# Side-chain requirements for an antibody against a *Paracoccus* DUF1737 protein

The site on this DUF1737 domain-containing protein from *Paracoccus* posed a mixed chemical problem. A helix displayed hydrophobic side chains among lysine and arginine, with further charges of both signs nearby, so an antibody Fv had to cover nonpolar surface while accommodating polar groups that are costly to strip of water. All structures and binding effects described here were computed, not measured, and may be mistaken.

Target sequence: MPVIYRLLTEDDTAAFCHKVSLALSRGWVLHGSPSIAFDSARGVMRCAQAVTKEVAADYTPDMKLGEQ

Starting antibody: VH: QVQLVESGGGVVKPGGSLRVSCVVSGFSVNTYIMHWVRQAPGKGLEWVSSIISEIGLLNYAESVKGRFTISRDNAKNSLYLQMNSLRAEDTAVYYCARAESGDEDDQGLDPWGQGTLVTVSS VL: QAVVTQPPSVSGAPGQRVIISCTGSGSYSLGGIDVHWYQQLPGTAPKLLIYGNDERLSGVPDRFSGSKSGTSASLAITGLQAEDEADYYCQSKENSFIVVFGGGTKLTVL

Predicted starting complex, target first:
């Protein structure tokens, strides 16, 4: 089964948690530990979480990642 | 064919209540982010509310928080906006619109309904 | 507080090129944030034209183009036609679930 990858990012607020929860509800799986960094241009902390998903068809760059 | 149709607009006095509806065909309201966006006469677009049914998340603009309630009915494939304690500044055309996802593949709002007019007047 | 600014109006003659800008206001920056563009013809609902800064929606003429440079986004319309006379909105976001519209730009074709 091919595996596709996505890096979820959001400001360090409840919105990040909601974004990850939404991906989990759609069958994505957490990959690795979350990361956090300061965005000096916007003055906020940014969070990131890698997720992966097994899909039935080969990856195609012509389709959106959330629809593969 | 994807279609959104708003209804339920009308004239209401300040302090009154009104519910607007958006009937959706061609996709499920459960699997997209659904938005309400309004436009006062002669003014720009103002985001009002969104619902992410898959995780039960509801969001509101500060100007409507505590007065408006977004909801949906899966069986009728419909989106609702219950508007209470209406004020003159709530007068607007209310649009429903669909967003693909809350993840990194943000693709804007598409499609939009044609809107329903709410007038708050003494 | 996420606030996005557009010029209130722009104008051009048929065949000319116009550019509509979209920038964050105050401490809000569009850096790393995708911008979308909508056309609203008089008396109609908004219609998505450009998403993800520069991707044209199917059926949108190639004389419409979007771009983003760091913290500023732009919609360019070349070969201006009378039918392009409309209001144009850029849209950013406060987060993945909450969107923010610019104030809109009225395009007049002279």

Residues were numbered sequentially along each chain, not by an antibody convention. Each variant was built on, and compared with, the best design so far, termed the template.

## Heavy-chain D105E

Heavy-chain Asp105, in CDR-H3, formed a salt bridge with target Arg6. With D105E, predicted binding held steady versus the template. The longer glutamate only grazed Arg6, suggesting that this bridge contributed little in the starting design. The mutation was not retained.

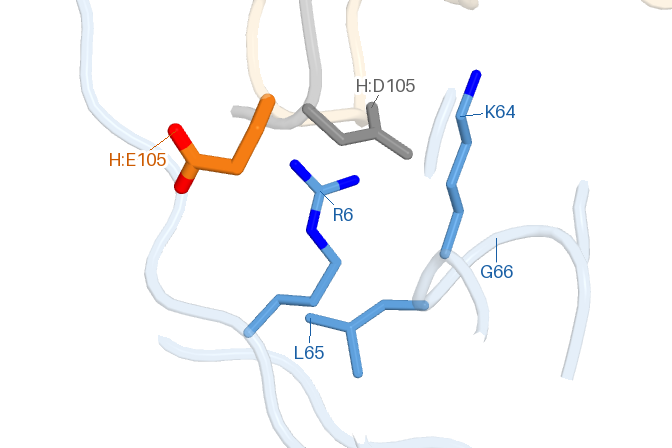
Heavy-chain D105E near target Arg6 and Lys64, with the old side chain gray, the new one orange and target residues blue. Here and below, any dashes link polar atoms that lie close in one sampled model; some don't hold up in repeat predictions, and the text doesn't count them.

## Heavy-chain D103P

Heavy-chain Asp103 lay against target Arg6 and paired with its charge. Introduced into the binder, D103P left the computed affinity about the same. Proline met target Ala23 and the backbone of heavy-chain Glu104 hydrogen-bonded to Arg6, perhaps offsetting the loss of the salt bridge and of a hydrogen bond from heavy-chain Gln107 to target Lys64. The template was unchanged.

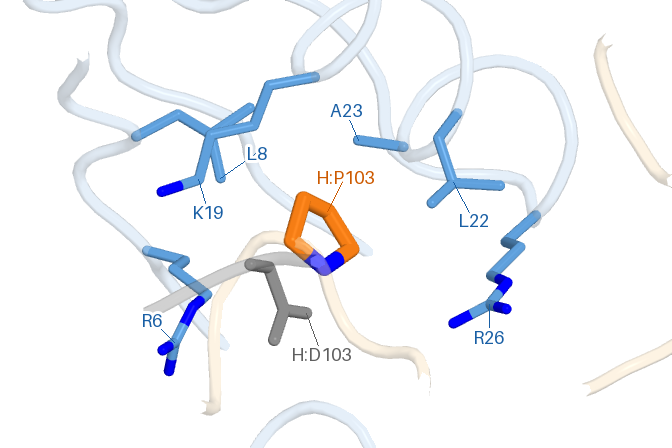
Heavy-chain D103P with target Arg6 and Ala23.

## Heavy-chain I52V

Heavy-chain Ile52, in CDR-H2, rested on Leu22 of the target helix. The I52V variant showed better predicted binding and became the template. Valine kept the Leu22 contact, while heavy-chain Asp105 lost its bridge to target Arg6. The contacts did not explain the gain, although a smaller branched side chain may have fitted more comfortably.

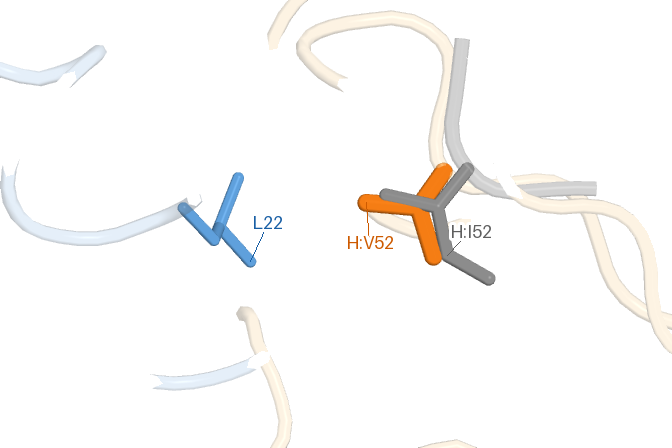
Heavy-chain I52V beside target Leu22.

## Heavy-chain G102D and D105R with light-chain F97S

Heavy-chain Gly102 skimmed target Lys19, and heavy-chain Asp105 now only brushed target Lys64 and Leu65. Light-chain Phe97, in CDR-L3, covered target Ala15, His18 and Lys19. With G102D, D105R and F97S together, modelled binding deteriorated sharply, and the variant was discarded. No reliable bound arrangement emerged. Removing the aromatic ring or reversing a charge near basic residues could have been responsible, but the effects were inseparable.

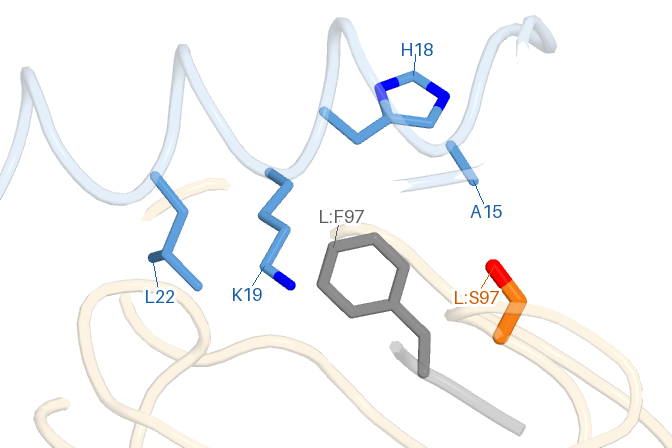
Light-chain F97S, laid onto the template's pose, with target Ala15, His18 and Lys19.

## Heavy-chain S101L and Q107E with light-chain F97A

Heavy-chain Ser101 hydrogen-bonded to target Arg26, heavy-chain Gln107 lay against and hydrogen-bonded to target Lys64, and light-chain Phe97 covered the helix. Introduced together, S101L, Q107E and F97A severely compromised the predicted affinity and were dropped. The complex could not be modelled with confidence. Loss of Phe97 was shared with the preceding variant, making it a plausible but unproven cause.

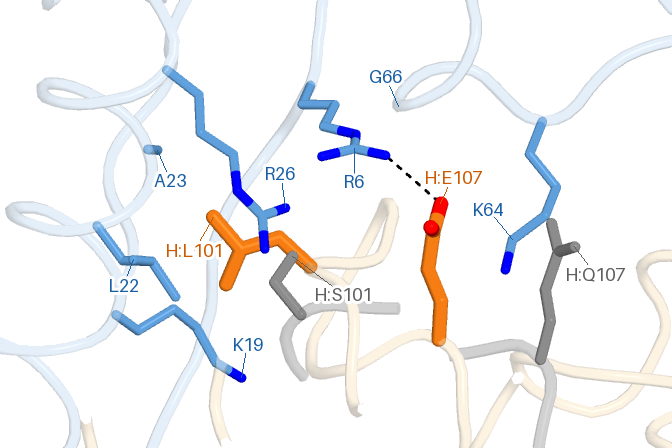
Heavy-chain S101L and Q107E near target Arg26 and Lys64.

## Heavy-chain I55V

Heavy-chain Ile55, in CDR-H2, spanned target His18, Ser21 and Leu22. The I55V variant showed far poorer computed binding and was rejected. It had no dependable placement on the target. The trimming that had helped at position 52 probably left this side chain too short to cover the helix.

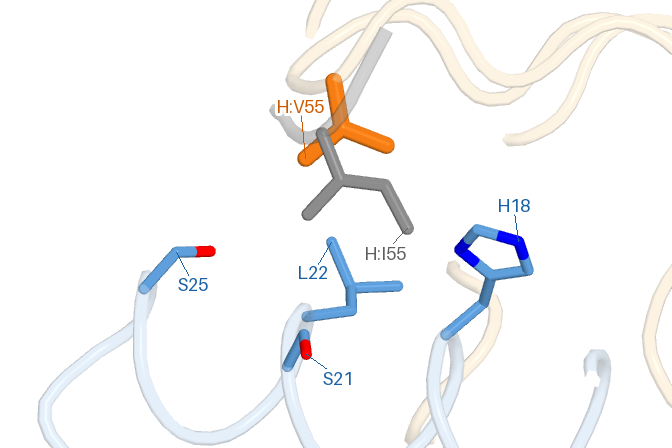
Heavy-chain I55V with target His18, Ser21 and Leu22.

## Heavy-chain G102R

Heavy-chain Gly102 made only glancing contact with target Lys19. With G102R, predicted binding improved, and this variant became the template. The antibody shifted, and the Arg102 backbone hydrogen-bonded to target Arg26 despite the proximity of their positive charges. Heavy-chain Ser101 reached target Glu67, and heavy-chain Asp103 reached target Lys64 and Gly66. Heavy-chain Gln107 released Lys64, and heavy-chain Thr31 lost a backbone hydrogen bond to Arg26. The benefit probably came from this resettling as a whole.

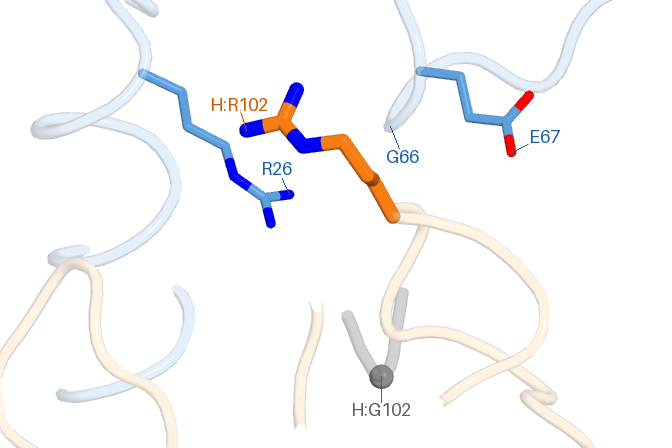
Heavy-chain G102R with target Arg26, Gly66 and Glu67, the old binder laid onto the new pose.

## Light-chain S29R

Light-chain Ser29, in CDR-L1, just reached target loop residues Ala41 and Arg42. Introduced into the binder, S29R essentially conserved the expected affinity and was not adopted. Arginine touched the same residues just as lightly, so its charge probably remained in solvent.

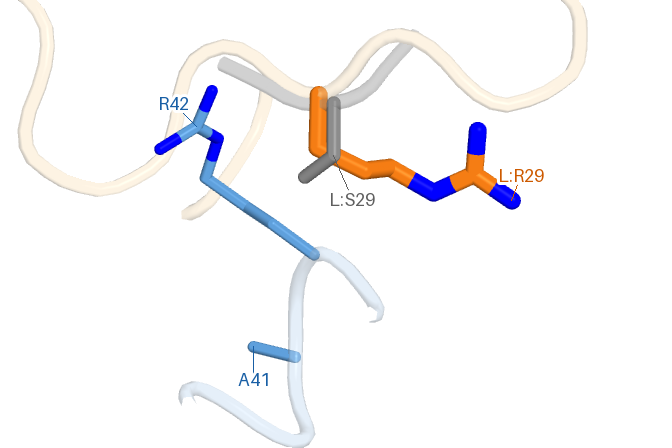
Light-chain S29R near target Ala41 and Arg42.

## Heavy-chain T31S, E100R and Q107G

Heavy-chain Thr31 grazed target Arg26, heavy-chain Glu100 formed a salt bridge with target Lys64, and heavy-chain Gln107 no longer had a stable partner. The variant combining T31S, E100R and Q107G showed better modelled binding, and all three were carried forward.

Ser31 still grazed Arg26, whereas Arg100 and Gly107 made no lasting target contact. Heavy-chain Arg102 gained a hydrogen bond to the backbone of target Glu67, although other CDR-H3 packing was lost and heavy-chain Asp106 approached the like charge of Glu67. An indirect adjustment of the loop seemed likely, with no single mutation identifiable as the cause.

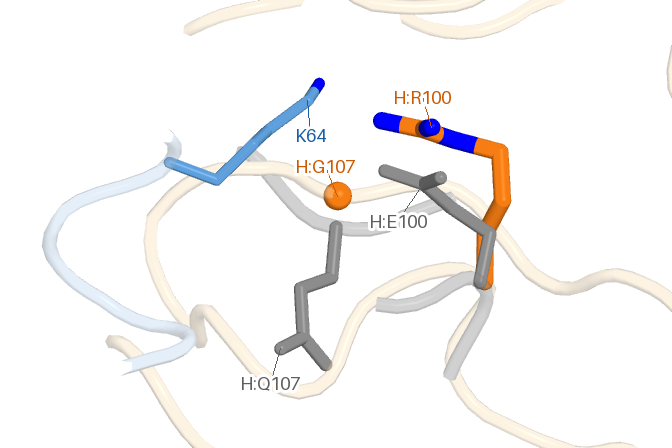
Heavy-chain E100R and Q107G with target Lys64.

## Light-chain F97M

Light-chain Phe97 lay across target His18 and Lys19. With F97M, predicted binding deteriorated greatly, so phenylalanine stayed. Methionine retained only His18, and heavy-chain Asp105 lost the bridge to target Arg6 that it had by then regained. A flexible hydrophobic chain apparently could not replace a broad, rigid ring, consistent with the earlier serine and alanine variants.

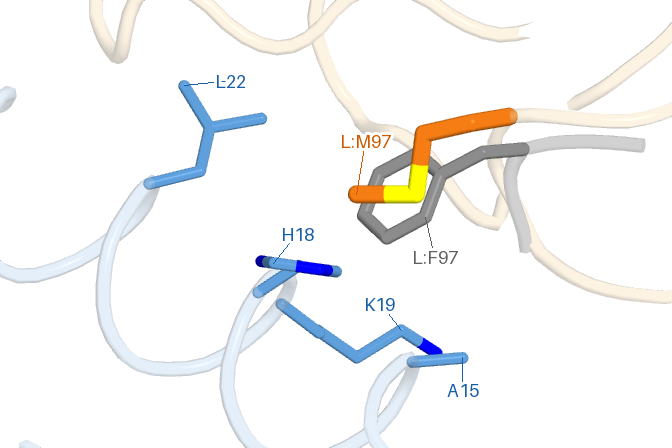
Light-chain F97M with target His18 and Lys19.

## Heavy-chain E54Q and E104P with light-chain G31A

Heavy-chain Glu54 contacted target Leu22 and formed a salt bridge with target Arg26. Heavy-chain Glu104 paired with target Arg6 and Arg26 and lay against Lys19, while light-chain Gly31 brushed target Arg42. Introduced together, E54Q, E104P and G31A left the computed affinity little changed, and the template stood.

Gln54 kept Leu22 and hydrogen-bonded to Arg26, Pro104 settled on Leu22, and Ala31 remained peripheral. New packing may have balanced the lost ion pairs.

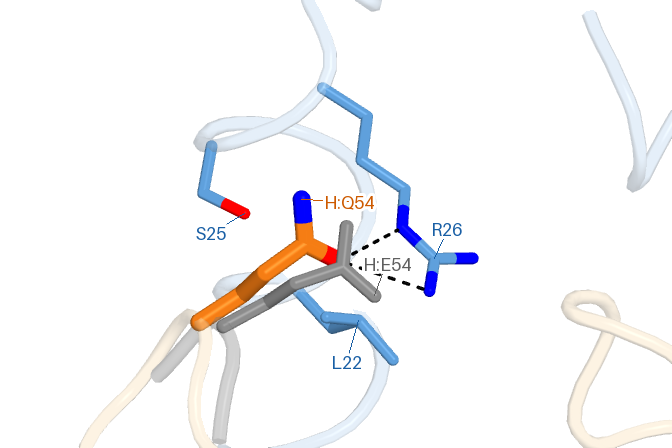
Heavy-chain E54Q with target Leu22 and Arg26.

## Heavy-chain D103I, E104Q and D105L

Heavy-chain Asp103, Glu104 and Asp105 all formed salt bridges with target Arg6. Glu104 also paired with target Arg26, and Asp105 with target Lys19. The variant carrying D103I, E104Q and D105L showed much poorer predicted binding and was abandoned. No convincing complex was obtained. Neutralizing the whole acidic run probably left this basic patch without countercharge, although other variants had tolerated losing Asp103 or Glu104.

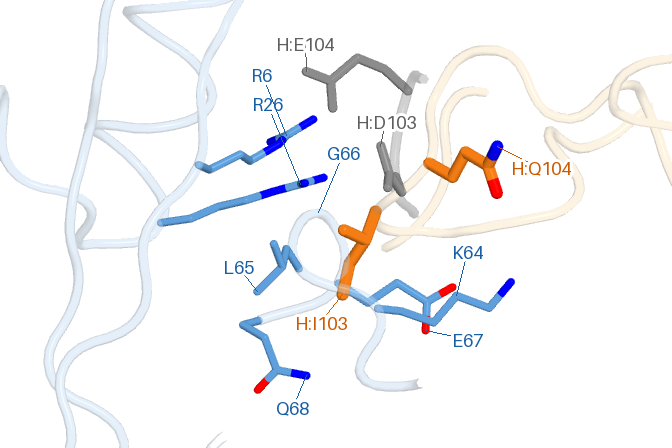
Heavy-chain D103I and E104Q, laid onto the template's pose, near target Arg6 and Arg26.

## Heavy-chain S101T and E104P with light-chain G31A

Heavy-chain Ser101 hydrogen-bonded to target Glu67, heavy-chain Glu104 bridged target Arg6 and Arg26, and light-chain Gly31 skimmed target Arg42. With S101T, E104P and G31A, modelled binding improved, and the variant became the template.

Thr101 rested against Glu67, Pro104 covered target Lys19 and Leu22, and Ala31 stayed marginal. Heavy-chain Arg102 also gained packing with Arg26. Proline may have stiffened the loop while adding nonpolar contact. However, E104P and G31A had brought no predicted gain alongside E54Q, so the difference could reflect adding Thr101, keeping Glu54, or both.

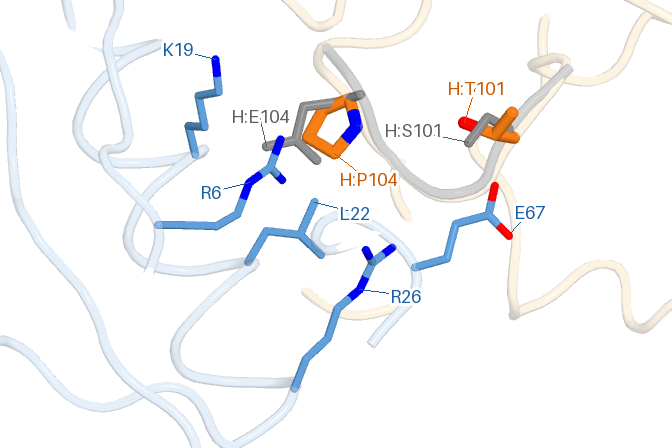
Heavy-chain E104P and S101T with target Lys19, Leu22 and Glu67.

## Heavy-chain V52Y

Heavy-chain Val52 sat against target Leu22. Introduced into the binder, V52Y greatly compromised the predicted affinity and was rejected. Tyrosine kept Leu22 and added a hydrogen bond to target Arg26, so the contacts alone did not account for the loss. Crowding was a reasonable inference, since valine had also outperformed the larger isoleucine.

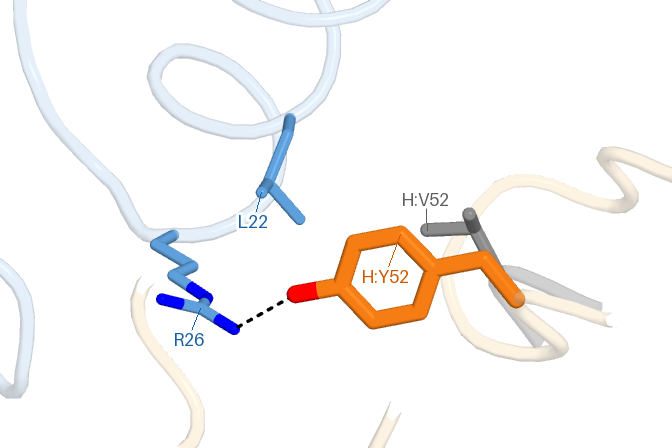
Heavy-chain V52Y with target Leu22 and Arg26.

## Heavy-chain E54V

Heavy-chain Glu54 lay on target Leu22 and paired with target Arg26. The E54V variant showed poorer computed binding and was not kept. Valine only brushed target Leu22 and Ser25, and heavy-chain Arg102 lost its packing with Arg26. The position probably needed length and a polar tip, which glutamine had also supplied.

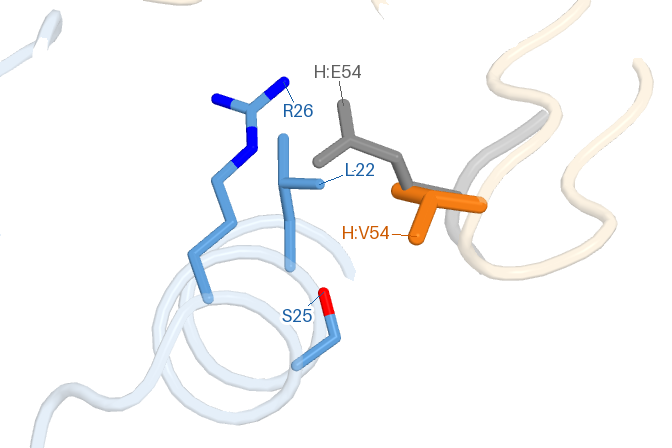
Heavy-chain E54V with target Leu22, Ser25 and Arg26.

## Light-chain S96V

Light-chain Ser96, in CDR-L3, hydrogen-bonded to target Glu10 and Lys19. With S96V, predicted binding held steady, and the template was retained. Valine scarcely reached either residue, suggesting that these bonds offered little advantage over bonds to water.

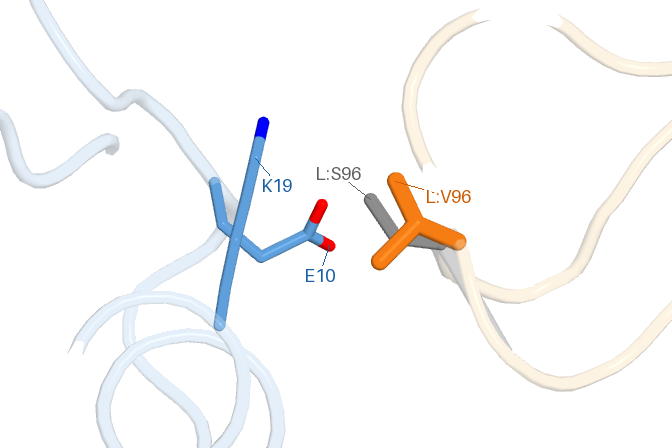
Light-chain S96V with target Glu10 and Lys19.

## The resulting design and the preferences of the site

The best design carried heavy-chain T31S, I52V, E100R, S101T, G102R, E104P and Q107G, together with light-chain G31A. Its interface was modelled with confidence, and its predicted binding was far better than that of the starting antibody.

Final antibody: VH: QVQLVESGGGVVKPGGSLRVSCVVSGFSVNSYIMHWVRQAPGKGLEWVSSIVSEIGLLNYAESVKGRFTISRDNAKNSLYLQMNSLRAEDTAVYYCARARTRDPDDGGLDPWGQGTLVTVSS VL: QAVVTQPPSVSGAPGQRVIISCTGSGSYSLAGIDVHWYQQLPGTAPKLLIYGNDERLSGVPDRFSGSKSGTSASLAITGLQAEDEADYYCQSKENSFIVVFGGGTKLTVL

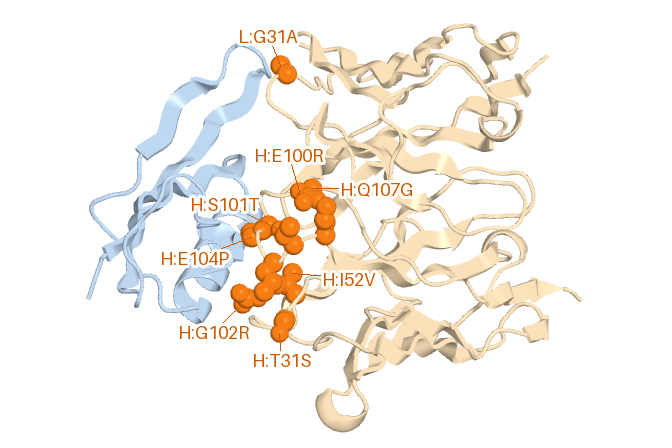
The final complex, with the target pale blue, the binder pale orange and side chains differing from the start as orange spheres.

The predictions favored closely fitted hydrophobic cover of the target helix: an aromatic ring at light-chain 97 over Ala15, His18 and Lys19, isoleucine at heavy-chain 55 over His18 and Leu22, and compact valine at heavy-chain 52 against Leu22. Around this core, they favored a long polar or acidic residue at heavy-chain 54 for target Arg26, and some acidity in heavy-chain 103 to 105 for target Arg6 and Lys19. Heavy-chain Arg102 suited the region of target Arg26 and Glu67, while heavy-chain Thr101 and Pro104 were supported only in combination. Light-chain 29 and 96 tolerated the substitutions tried.

The changes to avoid, according to the predictions, were removing the ring at light-chain 97, shortening heavy-chain 55, adding bulk at heavy-chain 52, placing a short nonpolar residue at heavy-chain 54, and neutralizing heavy-chain 103 to 105 all at once.